# Side-chain swaps in a nanobody against a candidate ThiS protein

A leucine in the loop just past a helix marked the site on the target, a candidate ThiS protein from Burkholderiales. Aromatic side chains of the starting binder, a 126-residue nanobody, gathered around it. All structures and binding effects reported here were computed, and none was measured in a laboratory.

Target sequence: MIAITLNHERVPLEDGATLASLIASLPEAPAALATAVNGDFVPRARRPEVVLRDGDAVMTFEPITGG

Starting nanobody: QVQLVESGGGLVQPGGSLRLSCAASGSTSSIFYRGWYRQAPGKQRELVAHIYNNGNAAYADSVKGRFTISRDNAKNTVYLQMNSLKPEDTAVYYCNEERYRFPTGDDPSGSGSTSWGQGTQVTVSS

Here is the predicted structure of the unmutated complex.
């Protein structure tokens, strides 16, 4: 088990979890969700390549609507 | 709001097996993971296993290879198959459900929340 933070919430994950697997494990994730790990933006196509480590900080961002 | 009811505990000899069930009522669509914790007398409650929304499972090292977590979404039930039981597995087993909501402009206080069952006793003794 590892622990990361997701939007400042401590979240337990299985060893070897990727950013892609984290997002897939969450309920009702928006399709246009943007993500960053430790302050570095991670495009959706690269999420499977990012293996999360204990203590990583994951942030999500919702696309701004209208303006 | 969600109610979790554990069942399947009991007395079993070392090397035996038990299957725990955790039925949920009032469940929401915001479930992140469900799982099992246990607490032995004089010890802190410890993680046993989680099953995540995507079907992945995580286990405590002390139970890997002996316990299997699974779910039946149609029945809103999570199971813990406990094989090769040892006296040190003796504890009250609690199920839990962790929910998660993404922060949004409409709900900037999005966060996780946890629900617990009442527990079921597992005793492994000769």
């Amino acid at each position: 088990m590892i622990a990361i933070t997701l939007n400042h919430e401590r979240v337990p994950l299985e060893d070897g979890a990727t950013l892609a697997s984290l997002i897939a494990s969450l309920p009702e994730a928006p399709a246009a969700l943007a993500t960053a790990v430790n302050g570095d933006f991670v495009p959706r196509a690269r999420r499977p390549e990012v293996v999360l480590r204990d203590g990583d900080a994951v942030m999500t961002f919702e696309p701004i609507t209208g303006g | 709001q969600v109610q979790l009811v554990e069942s399947g505990g009991g007395l079993v000899q070392p090397g035996g097996s038990l299957r725990l069930s955790c039925a949920a009522s009032g469940s929401t669509s915001s479930i992140f993971y469900r799982g099992w914790y246990r607490q032995a007398p004089g010890k802190q409650r410890e993680l046993v296993a989680h099953i995540y929304n995507n079907g992945n499972a995580a286990y405590a090292d002390s139970v890997k290879g002996r316990f299997t977590i699974s779910r039946d979404n149609a029945k809103n039930t999570v199971y813990l198959q406990m094989n090769s039981l040892k006296p040190e597995d003796t504890a009250v087993y609690y199920c839990n459900e962790e929910r998660y909501r993404f922060p949004t402009g409409d709900d900037p206080s999005g966060s996780g929340s946890t629900s617990w069952g009442q527990g079921t006793q597992v005793t492994v003794s000769s």

Residues were numbered sequentially along each chain, without an antibody numbering scheme. In each round, a script made swaps in the best design so far, and the variant was compared with that design. The swaps came in pairs, so neither partner could be judged alone.

## The aromatic side chains of the CDR loops

Round 1 combined Y59F in CDR2 with F102I in CDR3. Binder Y59 had only grazed target M1, whereas F102 lay against target L26, A29, P30, L33 and T60. Were the binder to take on both swaps, the predicted result would be a loss of binding. The variant could not be placed on the target with confidence. Isoleucine is greasy but smaller than phenylalanine, and may have covered this broad patch poorly.

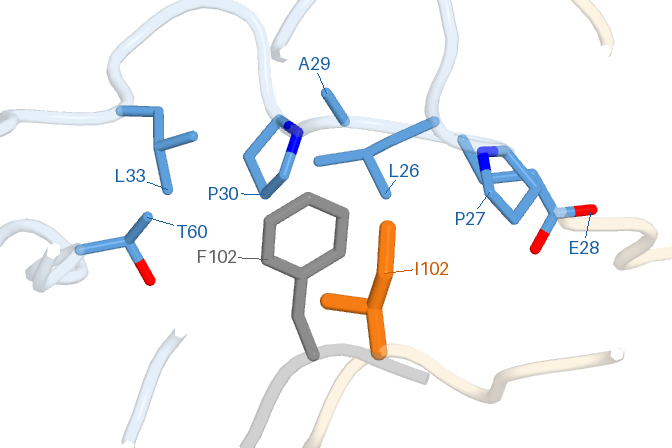
F102I, laid onto the earlier pose near target L26, P30, L33 and T60, with the old side chain gray, the new one orange and target residues blue. These views use one predicted model apiece and draw its polar contacts as dashes; some don't hold up in repeat predictions, and the text doesn't count them.

Round 2 tested Y52L and Y100L. Binder Y52 had hydrogen-bonded to the backbone of target P12 and touched P12 and L13, while Y100 rested on target L6 and L26 and hydrogen-bonded to N7. The modelled interface after these swaps was plausibly less stable. No reliable binding geometry emerged, perhaps because leucine offers neither a flat ring nor a hydroxyl group.

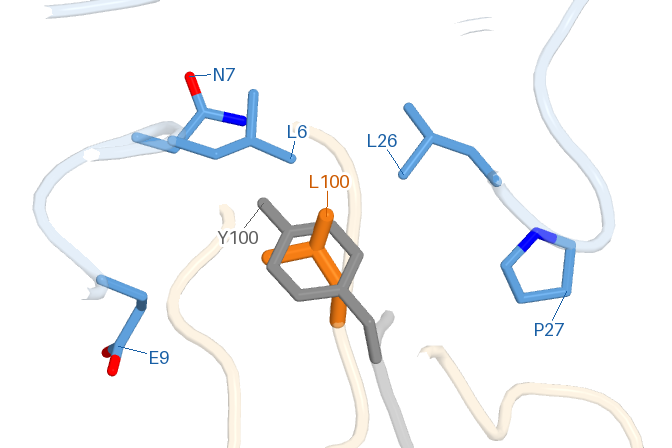
Y100L beside target L6, N7 and L26.

Round 3 paired Y33H in CDR1 with Y52N. Both tyrosines had contacted target P12, with Y52 also reaching L13. The sequence containing these swaps was predicted to bind more loosely, and its position on the target was uncertain. Proline rings pack well against aromatic faces, and the smaller, more polar replacements probably gave P12 less cover.

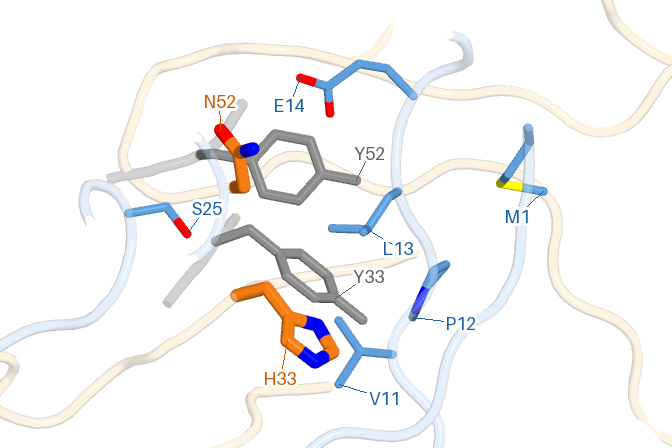
Y52N and Y33H around target P12 and L13.

## Around the target helix and the following loop

Round 4 introduced S30G and Y59N. Binder S30 had brushed target P27 and E28, and Y59 had brushed M1. The predicted result was a loss of binding, with no well-defined complex. Such faint contacts did not explain the outcome, although either swap might have disturbed the nanobody's own conformation.

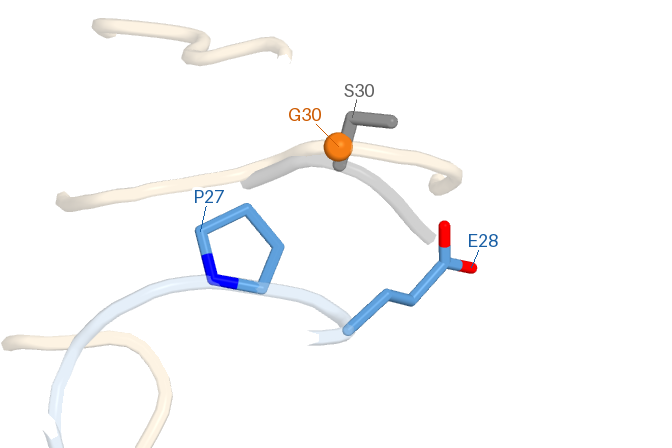
S30G near target P27 and E28.

Round 5 made N54Y and F102N. Binder N54 had hydrogen-bonded to the backbone of target S21 and leaned on S25 in the helix, while F102 covered the patch between L26 and L33. The computed interface was plausibly less stable, and the binder's placement was unresolved. A small amide seemed a poor match for that mostly nonpolar patch, and tyrosine may have crowded the helix.

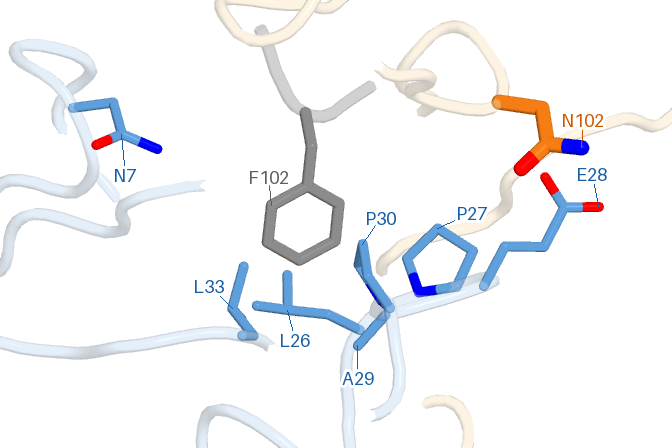
F102N, laid onto the earlier pose near target L26, P30 and L33.

Round 6 combined F32H with N54A. Binder F32 had sat on target V11, S25 and L26, and N54 on the helix. This sequence was expected to bind more loosely and yielded no dependable pose. Histidine brought polar atoms to a largely greasy spot, and alanine could not form asparagine's side-chain hydrogen bonds; either may have mattered.

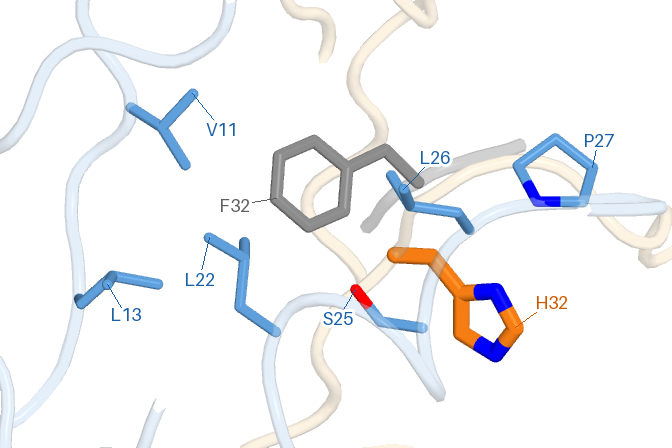
F32H beside target V11, S25 and L26.

Round 7 paired S29E with N54Y. Binder S29 had lain at the fringe of target P27 and E28, while N54 contacted S21 and S25. Were the binder to adopt this pair, binding would be predicted to weaken. The docking was again uncertain. The added negative charge might have repelled target E28, and the bulky ring might have fitted the helix badly.

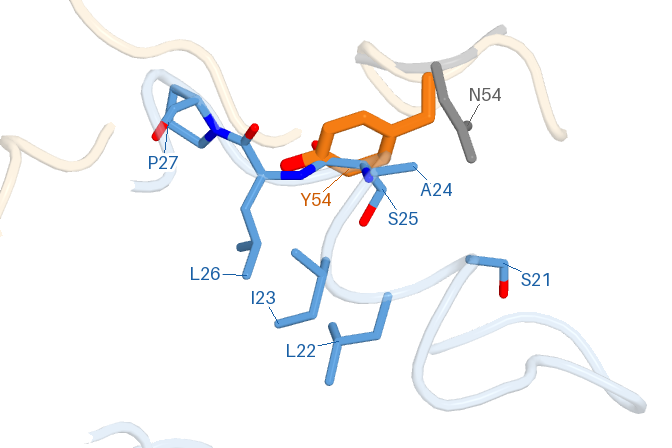
N54Y, laid onto the earlier pose near target S21, A24 and S25.

Round 8 changed neighbouring CDR1 residues with F32H and Y33I. The old rings had touched target V11, S25 and L26, and target P12, respectively. The modelled interface was plausibly less stable, and no trustworthy arrangement was found. As in round 6, histidine may have been too polar for V11 and L26, though the loss of the Y33 ring could also have contributed.

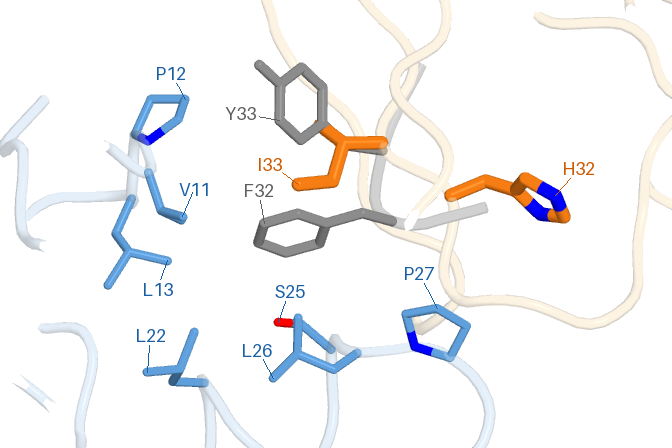
F32H and Y33I, laid onto the earlier pose near target V11, P12 and L26.

Round 9 tested A58K and F102D. Binder A58 had touched target M1 and E14, and F102 the patch that included L26 and L33. The sequence was predicted to bind more loosely and lacked a convincing pose. Lysine could in principle pair with E14, but burying aspartate among nonpolar residues would probably be costly. The starting nanobody remained the best design so far.

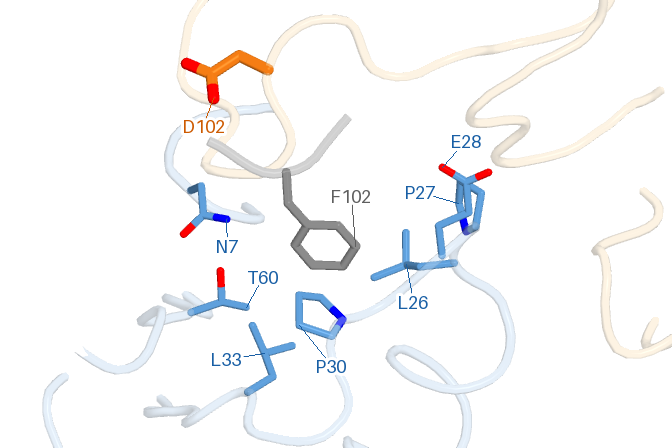
F102D, laid onto the earlier pose near target L26, P30, L33 and T60.

## Along the target strand from E9 to L13

Round 10 made E98R and Y100F in CDR3. Binder E98 had no persistent target contact, while Y100 touched L6 and L26 and hydrogen-bonded to N7. The predicted result was an improvement in binding, and both swaps were carried forward. R98 formed a salt bridge with target E9. F100 gave up the bond to N7 but kept L6 and L26 and added P27. The charge reversal probably suited the acidic strand, and the ring at position 100 appeared to matter more than its hydroxyl.

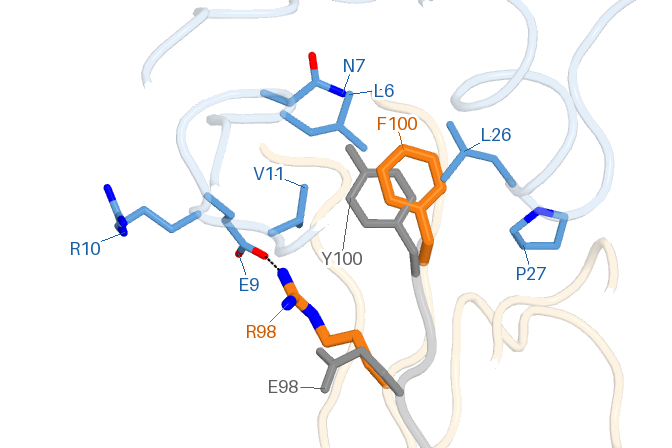
Y100F and E98R near target L6, E9, L26 and P27.

Round 11 combined I31V with A58L. Binder I31 had skimmed target S25 and P27, and A58 had touched M1 and E14. The computed interface was plausibly more stable, and this variant became the best design so far. V31 only skimmed P27, but L58 spread across M1, P12, L13 and E14, suggesting that it filled space alanine had left open. Binder Y52 gained contact with target S25, and N54 with A24. Meanwhile, binder F32 left L22, Y33 left P12, and N56 lost its hydrogen bond to E14.

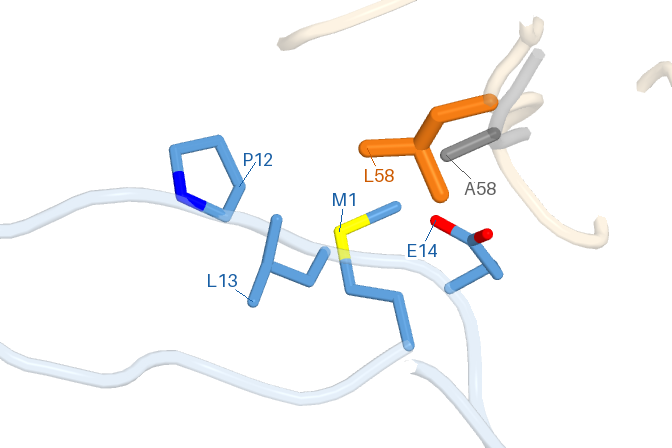
A58L among target M1, P12, L13 and E14.

Round 12 introduced R98F and P108Y. Binder R98 had been paired with target E9, while P108 made no lasting contact. The sequence was predicted to bind more loosely and was set aside. F98 still touched E9 but could not form the salt bridge, a likely cause of the decline, and Y108 merely grazed target T60 and F61. Binder F32 and F100 picked up L22 and N7, respectively, while Y52 lost S25, N54 lost A24 and F100 lost P27.

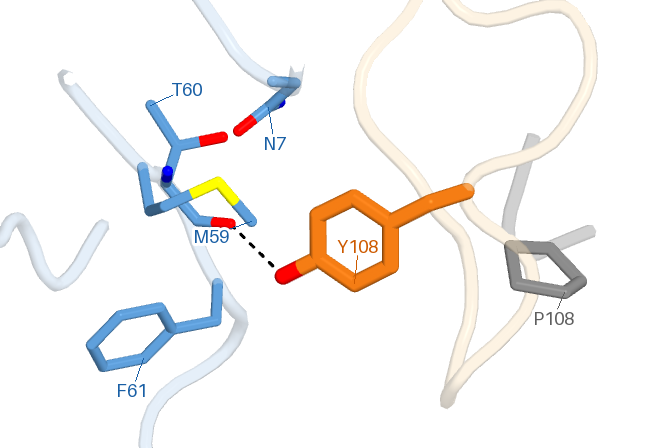
P108Y near target T60 and F61.

Round 13 tested V31I and Y52L. Binder V31 had lightly touched target P27, and Y52 had hydrogen-bonded to the P12 backbone while resting on L13 and S25. Were the binder to take on these swaps, the predicted result would be a large loss of binding. I31 grazed P27 just as valine had, whereas L52 kept only S25, so the missing tyrosine was the likelier cause. Binder N54 also lost target A24, and T104 and G105 both lost E62.

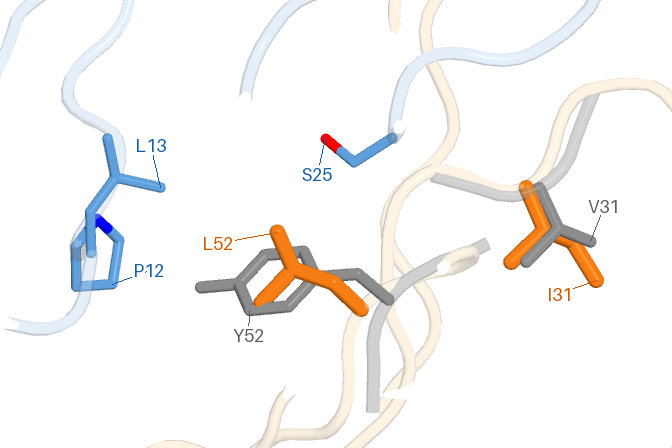
Y52L and V31I, with target P12, L13 and S25.

Round 14 paired N53D with L58I. Binder N53 had sat at the edge of target S25, L26 and P27, and L58 had covered M1, P12, L13 and E14. The modelled interface was plausibly far less stable. D53 only brushed S25 and P27, I58 lost M1, and binder N54 lost A24. These modest changes did not fully explain so large a drop. Isoleucine's branching near the backbone may have fitted poorly, or aspartate may have been unwelcome on an already acidic target.

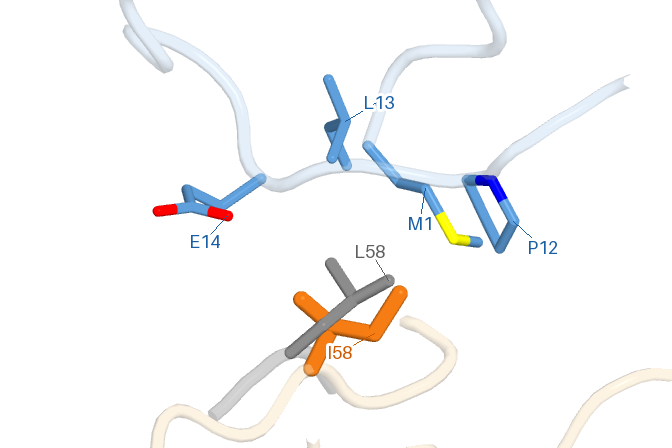
L58I among target M1, P12, L13 and E14.

## The rim near E14 and E62

Round 15 made A57L and T104S. Binder A57 had no regular contact with the target, and T104 had rested against target E62. The sequence was predicted to bind more tightly, and both swaps were kept. L57 only grazed target E14 and S104 only grazed E62, so the contacts left the gain unexplained.

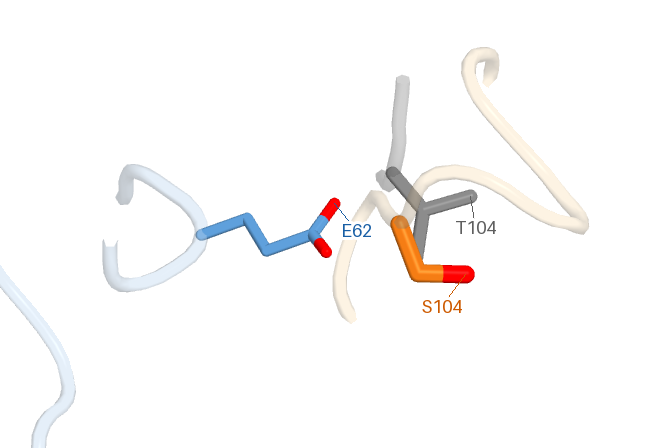
T104S beside target E62.

Round 16 combined G105N with D107N. Binder G105 had hydrogen-bonded through its backbone to target E62, while D107 had no stable contact. The predicted result was essentially no change in binding, and the pair was not adopted. N105 kept the backbone bond, which probably depended little on the side chain, and N107 likewise made no lasting contact.

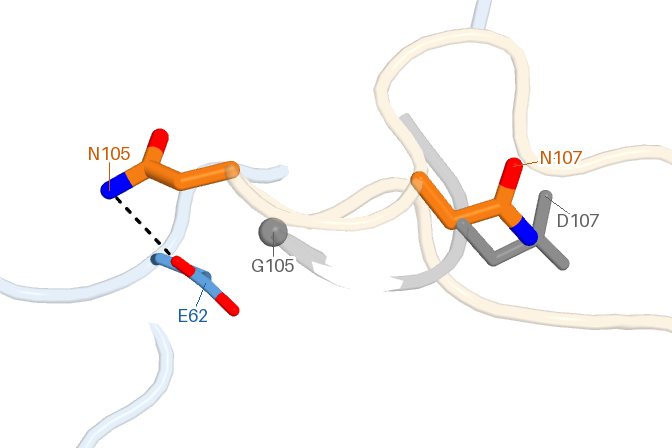
G105N and D107N near target E62.

## The interface as a whole

The best design overall came from round 15 and carried I31V, A57L, A58L, E98R, Y100F and T104S. It was predicted to bind far better than the starting nanobody, and its modelled interface was confident.

Final nanobody: QVQLVESGGGLVQPGGSLRLSCAASGSTSSVFYRGWYRQAPGKQRELVAHIYNNGNLLYADSVKGRFTISRDNAKNTVYLQMNSLKPEDTAVYYCNERRFRFPSGDDPSGSGSTSWGQGTQVTVSS

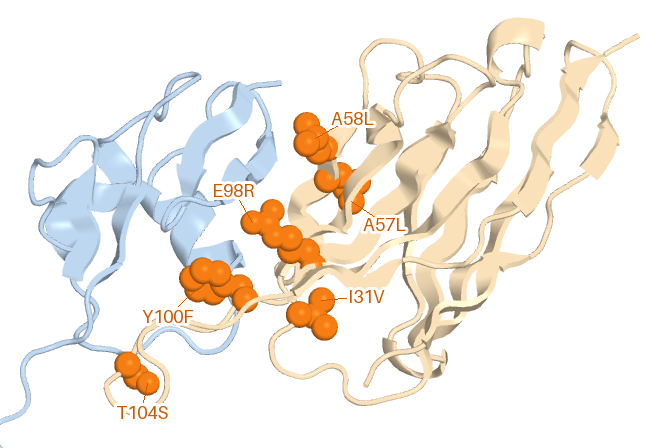
The whole final complex, with the target pale blue, the binder pale orange and side chains that differ from the start as orange spheres.

The predictions favored aromatic rings around target L26: binder F32 toward L6, V11 and S25, F100 toward L6 and P27, and F102 across A29, P30, L33 and T60. At target P12, they favored Y52 for its backbone hydrogen bond, supported by binder L47 and H50, with L58 reaching from P12 to M1, L13 and E14. The favored polar features were R98, which paired with target E9 and hydrogen-bonded to the R10 backbone, the compact N54 against A24 and S25, and a backbone hydrogen bond from position 105 to E62.

With the caution that every swap had a partner, the predictions argued against smaller or more polar replacements for the rings at binder positions 32, 52, 100 and 102. They also disfavored giving up the positive charge at 98, replacing N54 with tyrosine or alanine, and adding acidic residues near the target's L26 loop.